Designing an antibody Fv against a Bradyrhizobium plasmid stabilization protein

The target is a plasmid stabilization protein from Bradyrhizobium: MREVRLSKLAQGDLLAIWRRLAEDNGPAAADQWIDRIERRCQQLVSFPQSGPARPDIAFDARMLVIRRWLVLYRIEGSGVRIMRVIDAAQDLGEIDFSSE

The starting Fv, numbered sequentially along its heavy (H:) and light (L:) chains, with target residues left unprefixed: VH: QVQLVQSGAEVKKPGASVKVSCKASGYTSSTSLFHWVRQAPGQGLEWMGYIQFSNGNTKYNEKFKGKATMTSDTSASTAYMELSSLRSDDTAVYYCARGPQFFLILFYWGQGTTVTVSS VL: DIVMTQSPSTLSASVGDRVTITCKASQSISKFLAWYQQKPGKAPKLLISDATNLQSGVPSRFSGSGSGTEFTLTISSLQPDDFATYFCQQTADTPPTFGQGTKLEIK

Modelled complex:
């Protein structure tokens, strides 16, 4: 079965995004934006190469842009693994690309 | 505001089945998960599984495979859980709860449905 | 399954007391731990996500700490509204297991 998997870092990234959106715009808006991010990530199962390659980050890294968020992922078997979800407005320092 | 409203209390005989409903209102996410959680009288909370609203995909706690069947009706914004072959130790409050697809956090809870199984 | 062990199972305290509830995981769950409050006859209510983050509307006297395998919920000055049962839950992996609960009673 094809699927979207998240690293533990990506889980934490998404939760932080949800919390910030809920504080700024209320929980309804936070739910809607997380839903949009999740749906865009699900489309990668069908079109895993739709995000351009980013070998400057890691050999097998790809990136999908969703409004102000950068979804870093890699293709794994028949599915994808989301490695990070980064707010583009923040300092992008060193990116941890751990699969755990 | 997100609200989860569950069907009313049920009293059943051993061997019967019961179907509990959970209707979402307010803003709803197409990818969110409807979780089911059991609480036997005087006991703690047990996660039973979830159903993803948008596609019907399920994940069951192994303990409840074969006992619980989770379904959804997207047009009615309603999740269902059916319990089969009821026994007296299935007597509990059954909660539905919601959270986004990628989180296992239970942000929103229904009021609970009491199922009593007695002969 | 990840086993969550909560202690104590019952805690008696007076209004104004500082109380601490402990939750231990059978393996590392990083920061992926939630705390819930449940009053008799009511559904649980989310208090804290990812170990330390208070939900909107939760009083600031509640705080969470910990990572890895050991976590605490602290109420800095107990109020009458805080007498309830508290549950931790690991949110890292399925099944997202709960602790057995801590009943906080008035002394």
């Amino acid at each position: 079965m094809r699927e979207v998997r998240l690293s533990k870092l990506a889980q934490g990234d998404l939760l932080a995004i949800w919390r910030r959106l809920a504080e700024d715009n209320g929980p309804a808006a936070a739910d809607q934006w997380i839903d949009r991010i999740e749906r865009r990530c699900q489309q990668l199962v069908s079109f895993p190469q739709s995000g351009p390659a980013r070998p400057d980050i890691a050999f097998d890294a790809r990136m999908l842009v969703i409004r102000r968020w950068l979804v870093l992922y890699r293709i794994e078997g028949s599915g994808v693994r989301i490695m990070r979800v980064i707010d583009a407005a923040q300092d992008l320092g060193e990116i941890d690309f751990s699969s755990e | 505001q997100v609200q989860l409203v569950q069907s009313g209390a049920e009293v059943k005989k051993p061997g019967a089945s019961v179907k509990v409903s959970c209707k979402a209102s307010g803003y709803t996410s197409s990818t969110s998960l409807f979780h089911w959680v059991r609480q036997a009288p005087g006991q703690g909370l047990e996660w039973m599984g979830y159903i993803q609203f948008s596609n019907g995909n399920t994940k069951y706690n192994e303990k409840f495979k074969g006992k619980a069947t989770m379904t959804s009706d997207t047009s009615a914004s309603t999740a269902y859980m059916e319990l089969s072959s009821l026994r007296s130790d299935d007597t509990a409050v059954y909660y539905c709860a919601r959270g986004p697809q990628f989180f296992l956090i239970l942000f929103y809870w229904g009021q609970g449905t009491t199922v009593t199984v007695s002969s | 399954d990840i086993v969550m062990t909560q202690s104590p199972s019952t805690l008696s305290a007076s209004v104004g007391d500082r109380v601490t509830i402990t939750c231990k995981a059978s393996q590392s769950i990083s920061k992926f731990l939630a705390w819930y409050q449940q009053k008799p006859g009511k559904a649980p209510k989310l208090l804290i996500s990812d170990a330390t983050n208070l939900q909107s509307g939760v009083p600031s006297r509640f705080s969470g700490s910990g990572s890895g395998t050991e976590f605490t919920l602290t109420i800095s000055s107990l109020q009458p509204d805080d007498f309830a049962t508290y549950f931790c839950q690991q949110t890292a992996d399925t099944p997202p297991t709960f602790g057995q609960g801590t009943k906080l009673e008035i002394k």

All structures and binding changes here are computed predictions, not experimental observations.

Design 1 replaces F with I at position H:102 and F with M at H:103. The first ring sits against V4, L6, L14, E38 and C41, the second against L14, L15 and W18. Predicted affinity decreases sharply. No reliable bound structure emerges, but removing both rings plausibly leaves this largely nonpolar surface poorly filled.

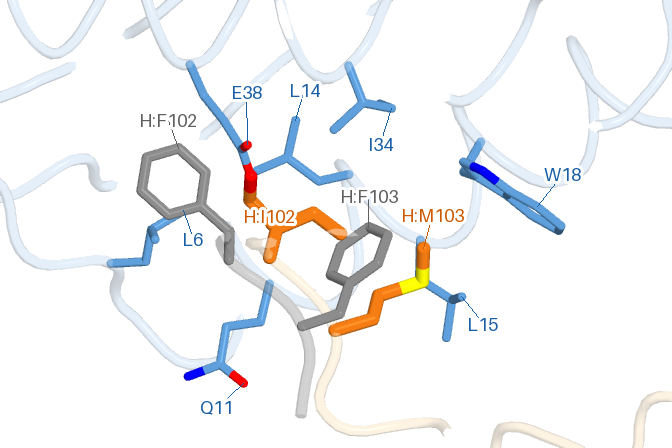
F to I at H:102 and F to M at H:103 near L6, L14 and W18, with old side chains gray, new ones orange and target residues blue. Here and below, any dashes link polar atoms that lie close in one sampled model; some don't hold up in repeat predictions, and the text doesn't count them.

Design 2 combines Y to F at H:27, T to F at H:31, Q to K at H:101 and F to L at H:107. H:Y27 touches A28 and D31, H:T31 hydrogen bonds to D35 and E38, H:Q101 contacts E38, and H:F107 leans on W18. Predicted affinity is far lower. The binding mode is uncertain, and losing the threonine hydroxyl is only one possible cause.

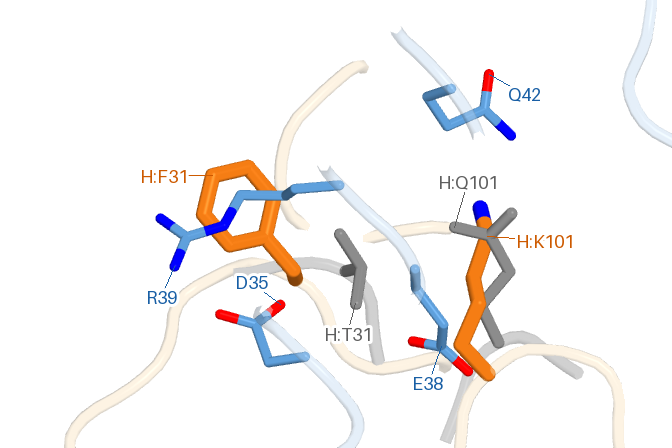
T to F at H:31 and Q to K at H:101, overlaid on the parent's pose, near D35, E38, R39 and Q42.

Design 3 makes P to L at H:100, D to T at L:50, N to R at L:53 and D to R at L:93. H:P100 rests on I34, L:D50 touches L15 and forms a salt bridge with R19, L:N53 hydrogen bonds to R19, and L:D93 has no consistent partner. This is expected to be a much weaker binder. It cannot be placed reliably, so the cause is unresolved, though leucine might crowd I34.

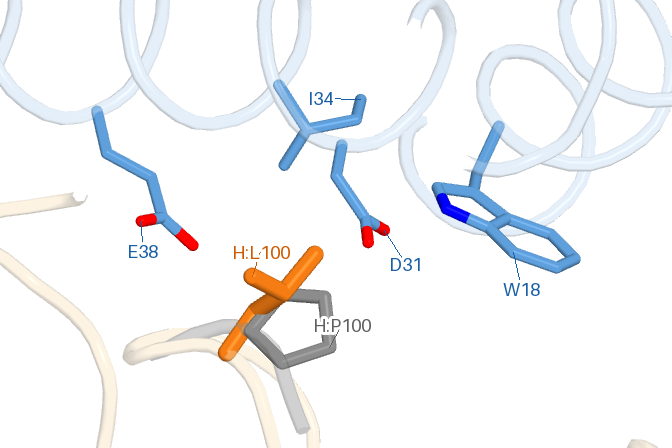
P to L at H:100, with W18, D31, I34 and E38.

Design 4 has I to W at H:105 and F to K at H:107, where the originals cover L15 and W18 respectively. Predicted affinity decreases greatly. There is no dependable structure, but extra bulk beside L15 or a charge against W18 could spoil the hydrophobic fit.

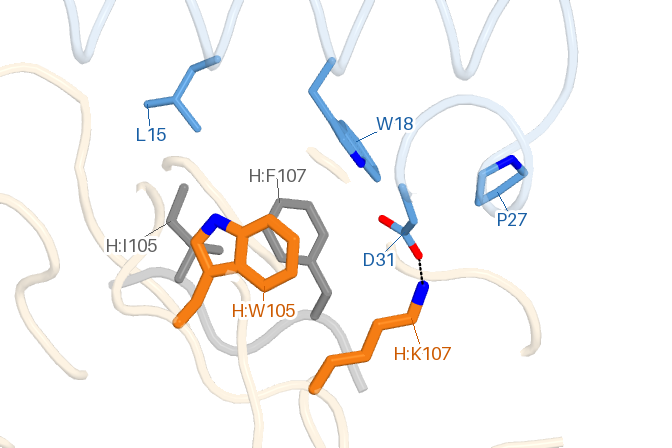
I to W at H:105 and F to K at H:107, near L15 and W18.

Design 5 pairs F to Y at H:103, the ring on L14, L15 and W18, with K to S at L:31, which only grazes G12. Predicted affinity is much lower. The new contacts are unknown; burying a hydroxyl among nonpolar side chains may be costly.

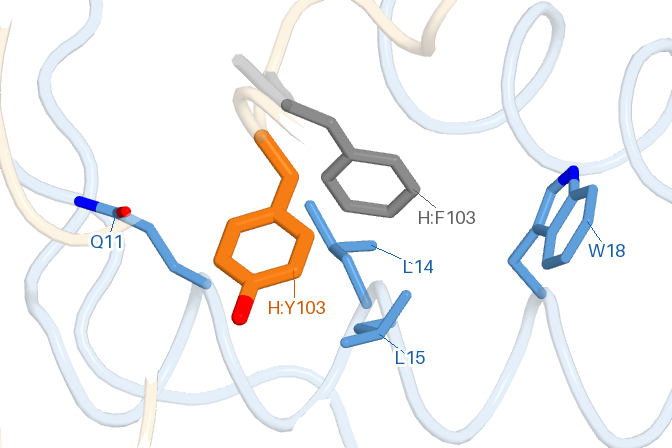
F to Y at H:103, with Q11, L14, L15 and W18.

Design 6 uses S to Q at H:29, a hydrogen bond partner of D35, and F to L at H:103, on the L14, L15 and W18 patch. Predicted affinity decreases. With no trustworthy pose, the two effects cannot be separated, although glutamine may be too long to reproduce serine's bond.

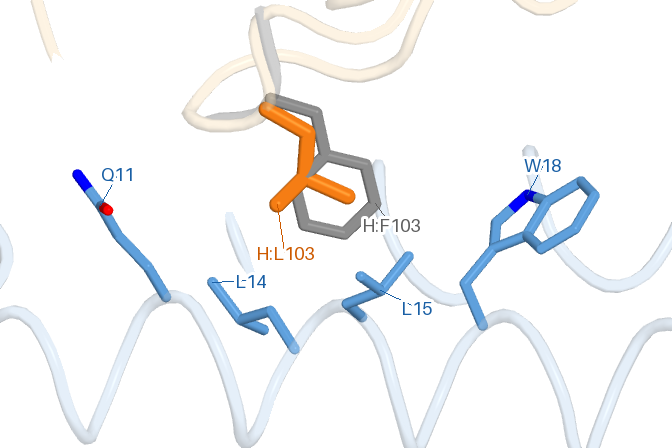
F to L at H:103, beside Q11, L14, L15 and W18.

Design 7 takes F to L at H:103, on that same patch, together with K to F at L:31, at the edge of G12. It is expected to be a weaker binder, so the starting Fv remains the parent sequence. Its placement is too uncertain for contacts to explain the loss.

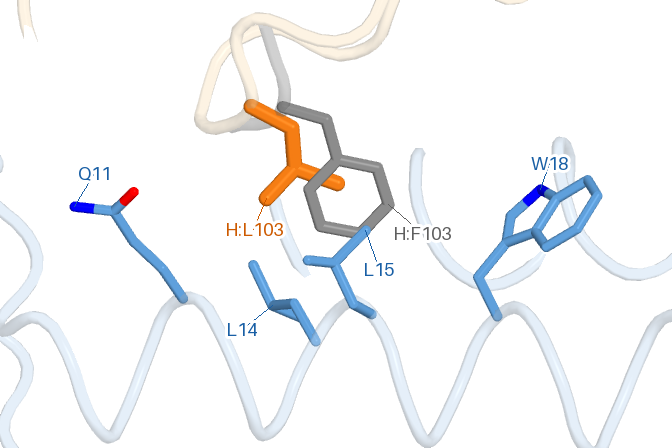
F to L at H:103, among Q11, L14, L15 and W18.

Design 8 brings D to P at L:50 and A to S at L:92. The aspartate touches L15 and pairs with R19, while the alanine just brushes K8 and Q11. Predicted affinity increases, and this becomes the parent sequence. L:P50 keeps the L15 contact without the salt bridge, R19 finds the backbone of L:L54, and L:S92 hydrogen bonds to K8 through both backbone and side chain. These bonds may outweigh an exposed ion pair, but neither replacement is tested alone.

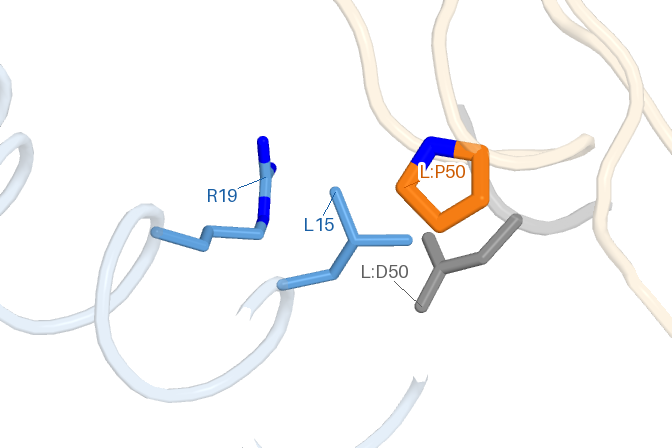
D to P at L:50, with L15 and R19.

Design 9 is S to E at H:30, which in this parent only skims D35 and R39. Predicted affinity is essentially unchanged, and the serine stays. Glutamate is just as loosely engaged, apparently gaining no useful pairing with R39.

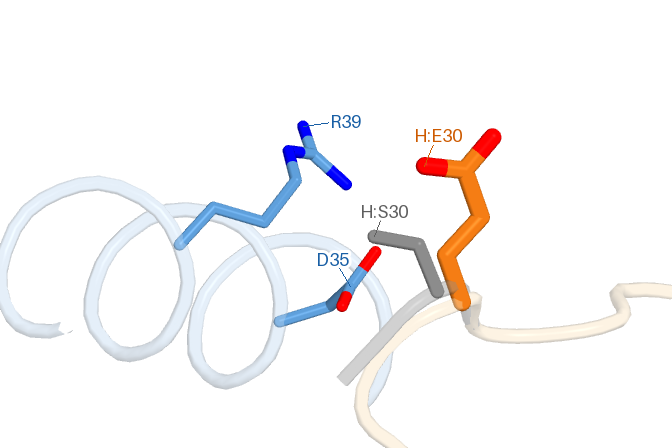
S to E at H:30, with D35 and R39.

Design 10 applies F to L at H:102, in the pocket of V4, L6, L14, E38 and C41, and P to D at L:50, on L15. Predicted affinity is lower. L:D50 regains the R19 salt bridge, but H:L102 no longer reaches V4 or C41 and loses the backbone hydrogen bond to E38. An underfilled pocket is a likely reason, though the reversion may contribute.

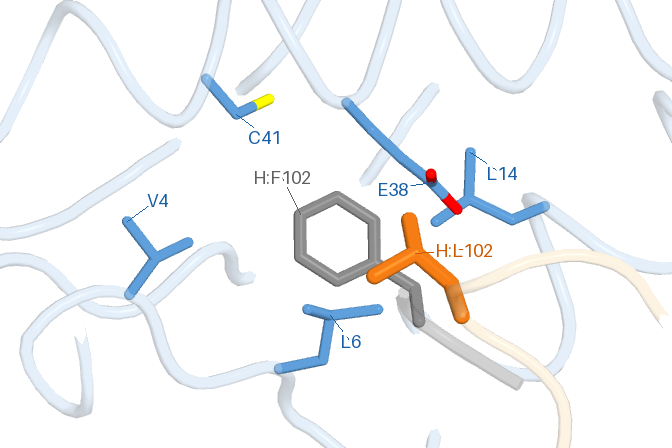
F to L at H:102, with V4, L6, L14, E38 and C41.

Design 11 combines Q to E at H:101, F to L at H:103, S to T at L:30 and F to L at L:32. H:Q101 bonds to E38 and Q42, H:F103 covers L14, L15 and W18, L:S30 has no regular contact, and L:F32 lies across K8, Q11, G12 and L15. Predicted affinity is higher, and all four replacements enter the parent sequence.

H:E101 keeps its bonds despite the like charge of E38, H:L103 trades W18 for Q11, L:T30 reaches K8, and L:L32 retains K8 and Q11. K8 loses a backbone bond from L:S92 and a salt bridge with L:D93. The smaller leucines may fit together better around Q11, but no single replacement can take the credit. Since H:L103 also appears in designs 6 and 7, its accompanying changes seem to matter.

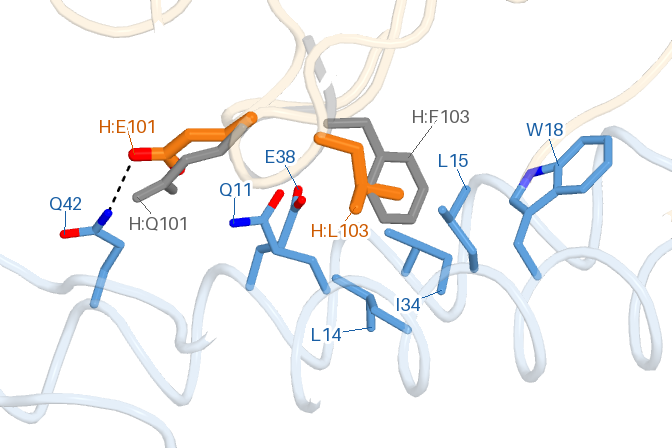
F to L at H:103 and Q to E at H:101, near Q11, L14, L15, E38 and Q42.

Design 12 is N to K at L:53, which now simply rests against R19. It is expected to be a stronger binder and is carried forward. Lysine also lies against R19, which gains hydrogen bonds to L:Q55 and the L:S49 backbone. Elsewhere, the L:S92 backbone bonds to Q11 and H:Y27 loses its packing against D35. Lysine's long, flexible chain may help seat R19 among polar partners despite their shared charge.

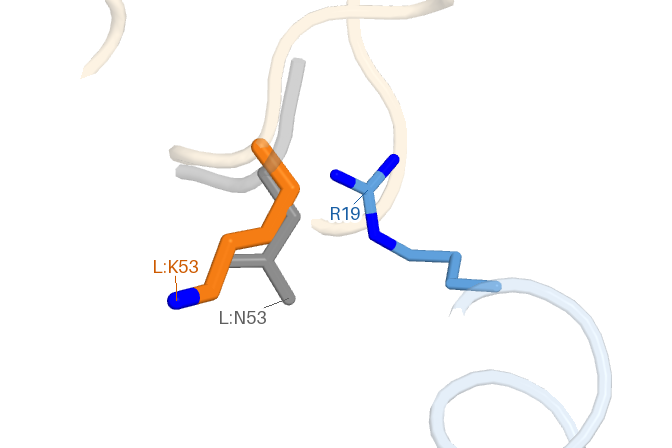
N to K at L:53, beside R19.

Design 13 makes T to Y at L:30, which touches K8, and T to S at L:91, in marginal contact with Q11. Predicted affinity increases, giving a new parent sequence. L:Y30 spans both K8 and L9, while L:S91 remains peripheral. The ring probably helps by covering more of this helix.

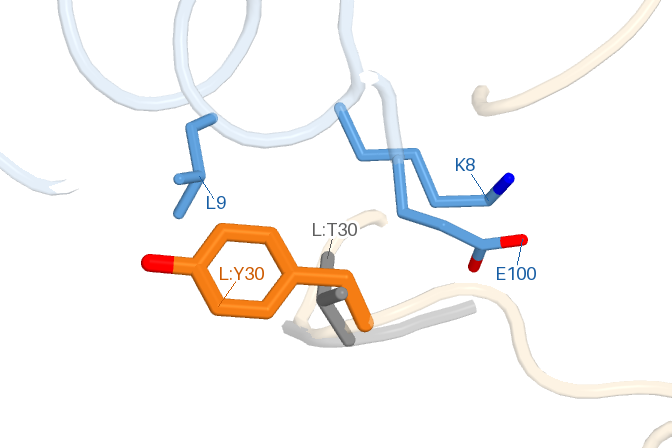
T to Y at L:30, with target residues K8, L9 and E100.

Design 14 has S to R at H:30, F to H at H:102, Y to F at L:30 and Q to Y at L:55. In this parent, H:S30 hydrogen bonds to D35 and R39, H:F102 fills its pocket, L:Y30 covers K8 and L9, and L:Q55 bonds to R19. Predicted affinity is far lower. H:R30 sits close to the positive R39, H:H102 keeps only V4 and L6, L:F30 loses L9, and L:Y55 exchanges the R19 bond for contact with W18. Repulsion and poorer packing plausibly outweigh renewed bonds from L:S92 and L:D93 to K8.

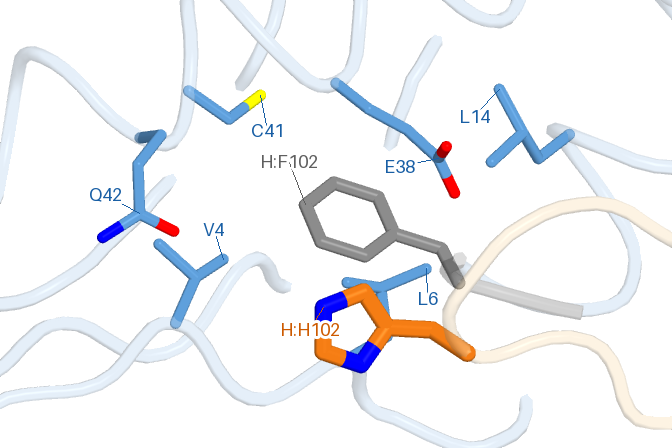
F to H at H:102, with V4, L6, L14, E38 and C41.

Design 15 pairs I to M at L:29, which scarcely reaches K8, with L to E at L:32, which lies against K8 and Q11. A much weaker binder is expected. No convincing complex results, but L:32 may need a nonpolar surface against those side chains more than a charge to complement K8.

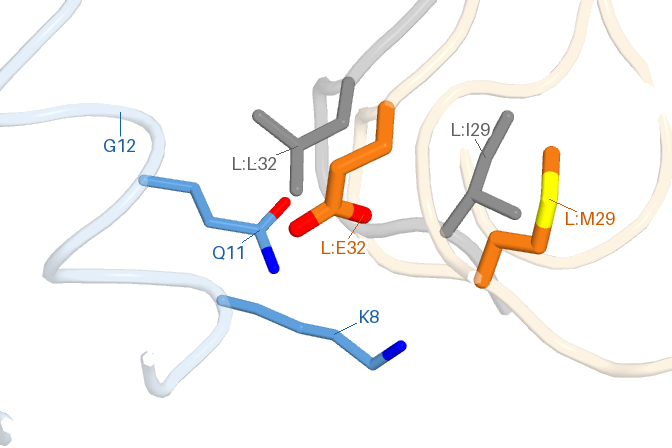
L to E at L:32 and I to M at L:29, with K8, Q11 and G12.

Design 16 introduces F to Y at H:102, in the pocket around L6 and C41, and L to Q at H:103, on Q11, L14 and L15. Predicted affinity decreases steeply. The geometry is unresolved, but both replacements bring polar groups into hydrophobic sites, where they may shed water without finding partners.

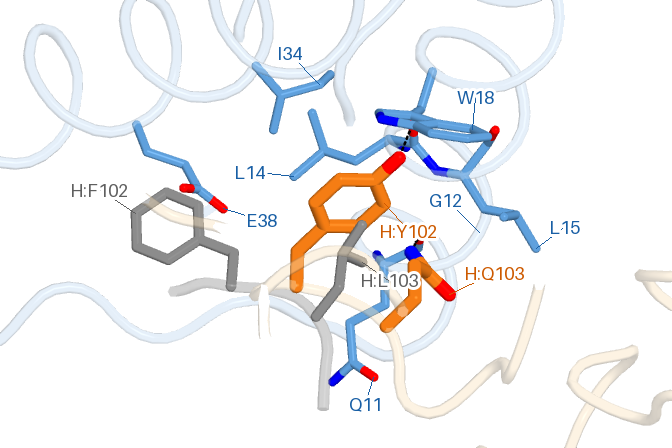
F to Y at H:102 and L to Q at H:103, near Q11, L14, L15 and E38.

Design 17 is Y to T at L:30, removing the ring that covers K8 and L9. Predicted affinity is lower, so tyrosine stays. Threonine reaches only K8. Because L:S91 is unchanged, this isolates the tyrosine's contribution and suggests that reaching L9 matters.

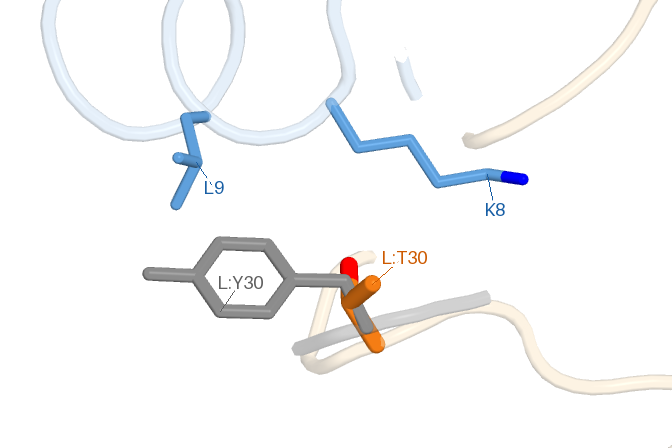
Y to T at L:30, with K8 and L9.

The best overall is design 13, with far higher predicted affinity than the starting Fv. It carries H:E101, H:L103, L:Y30, L:L32, L:P50, L:K53, L:S91 and L:S92: VH: QVQLVQSGAEVKKPGASVKVSCKASGYTSSTSLFHWVRQAPGQGLEWMGYIQFSNGNTKYNEKFKGKATMTSDTSASTAYMELSSLRSDDTAVYYCARGPEFLLILFYWGQGTTVTVSS VL: DIVMTQSPSTLSASVGDRVTITCKASQSIYKLLAWYQQKPGKAPKLLISPATKLQSGVPSRFSGSGSGTEFTLTISSLQPDDFATYFCQQSSDTPPTFGQGTKLEIK

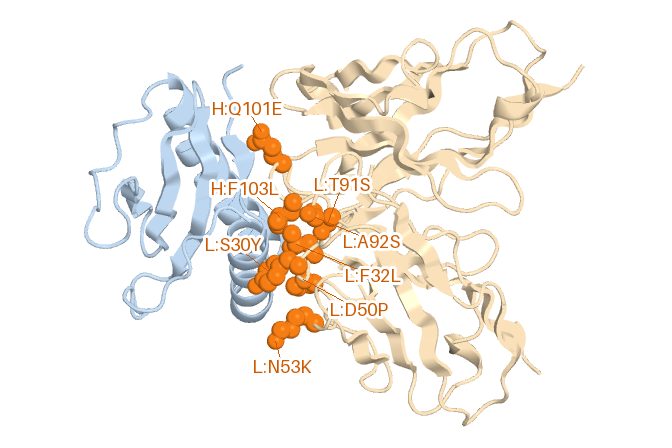
The whole final complex, with the target pale blue, the binder pale orange and side chains that differ from the start as orange spheres.

Against this target, the predictions favor a hydrophobic heavy-chain CDR3: phenylalanine at H:102 in the pocket of V4, L6, L14, E38 and C41, leucine or phenylalanine at H:103 on L14 and L15, and the retained H:P100, H:I105 and H:F107 on I34, L15 and W18. Beside this core, they favor keeping small hydroxyl residues at H:29 and H:31 for the acidic patch of D35 and E38. On the light chain, they favor tyrosine at L:30 over K8 and L9, a nonpolar L:32 against K8 and Q11, proline at L:50 together with serine at L:92, and lysine at L:53, with R19 held by hydrogen bonds from L:Q55 and nearby backbone.

Designs with polar or charged groups at H:102, H:103, H:107 or L:32, a smaller aliphatic residue at H:102, or arginine facing R39 all have lower predicted affinity, although each carries other replacements too. Charge matching alone is a poor guide here: the predictions favor close packing and well-placed hydrogen bonds, even at the price of a salt bridge.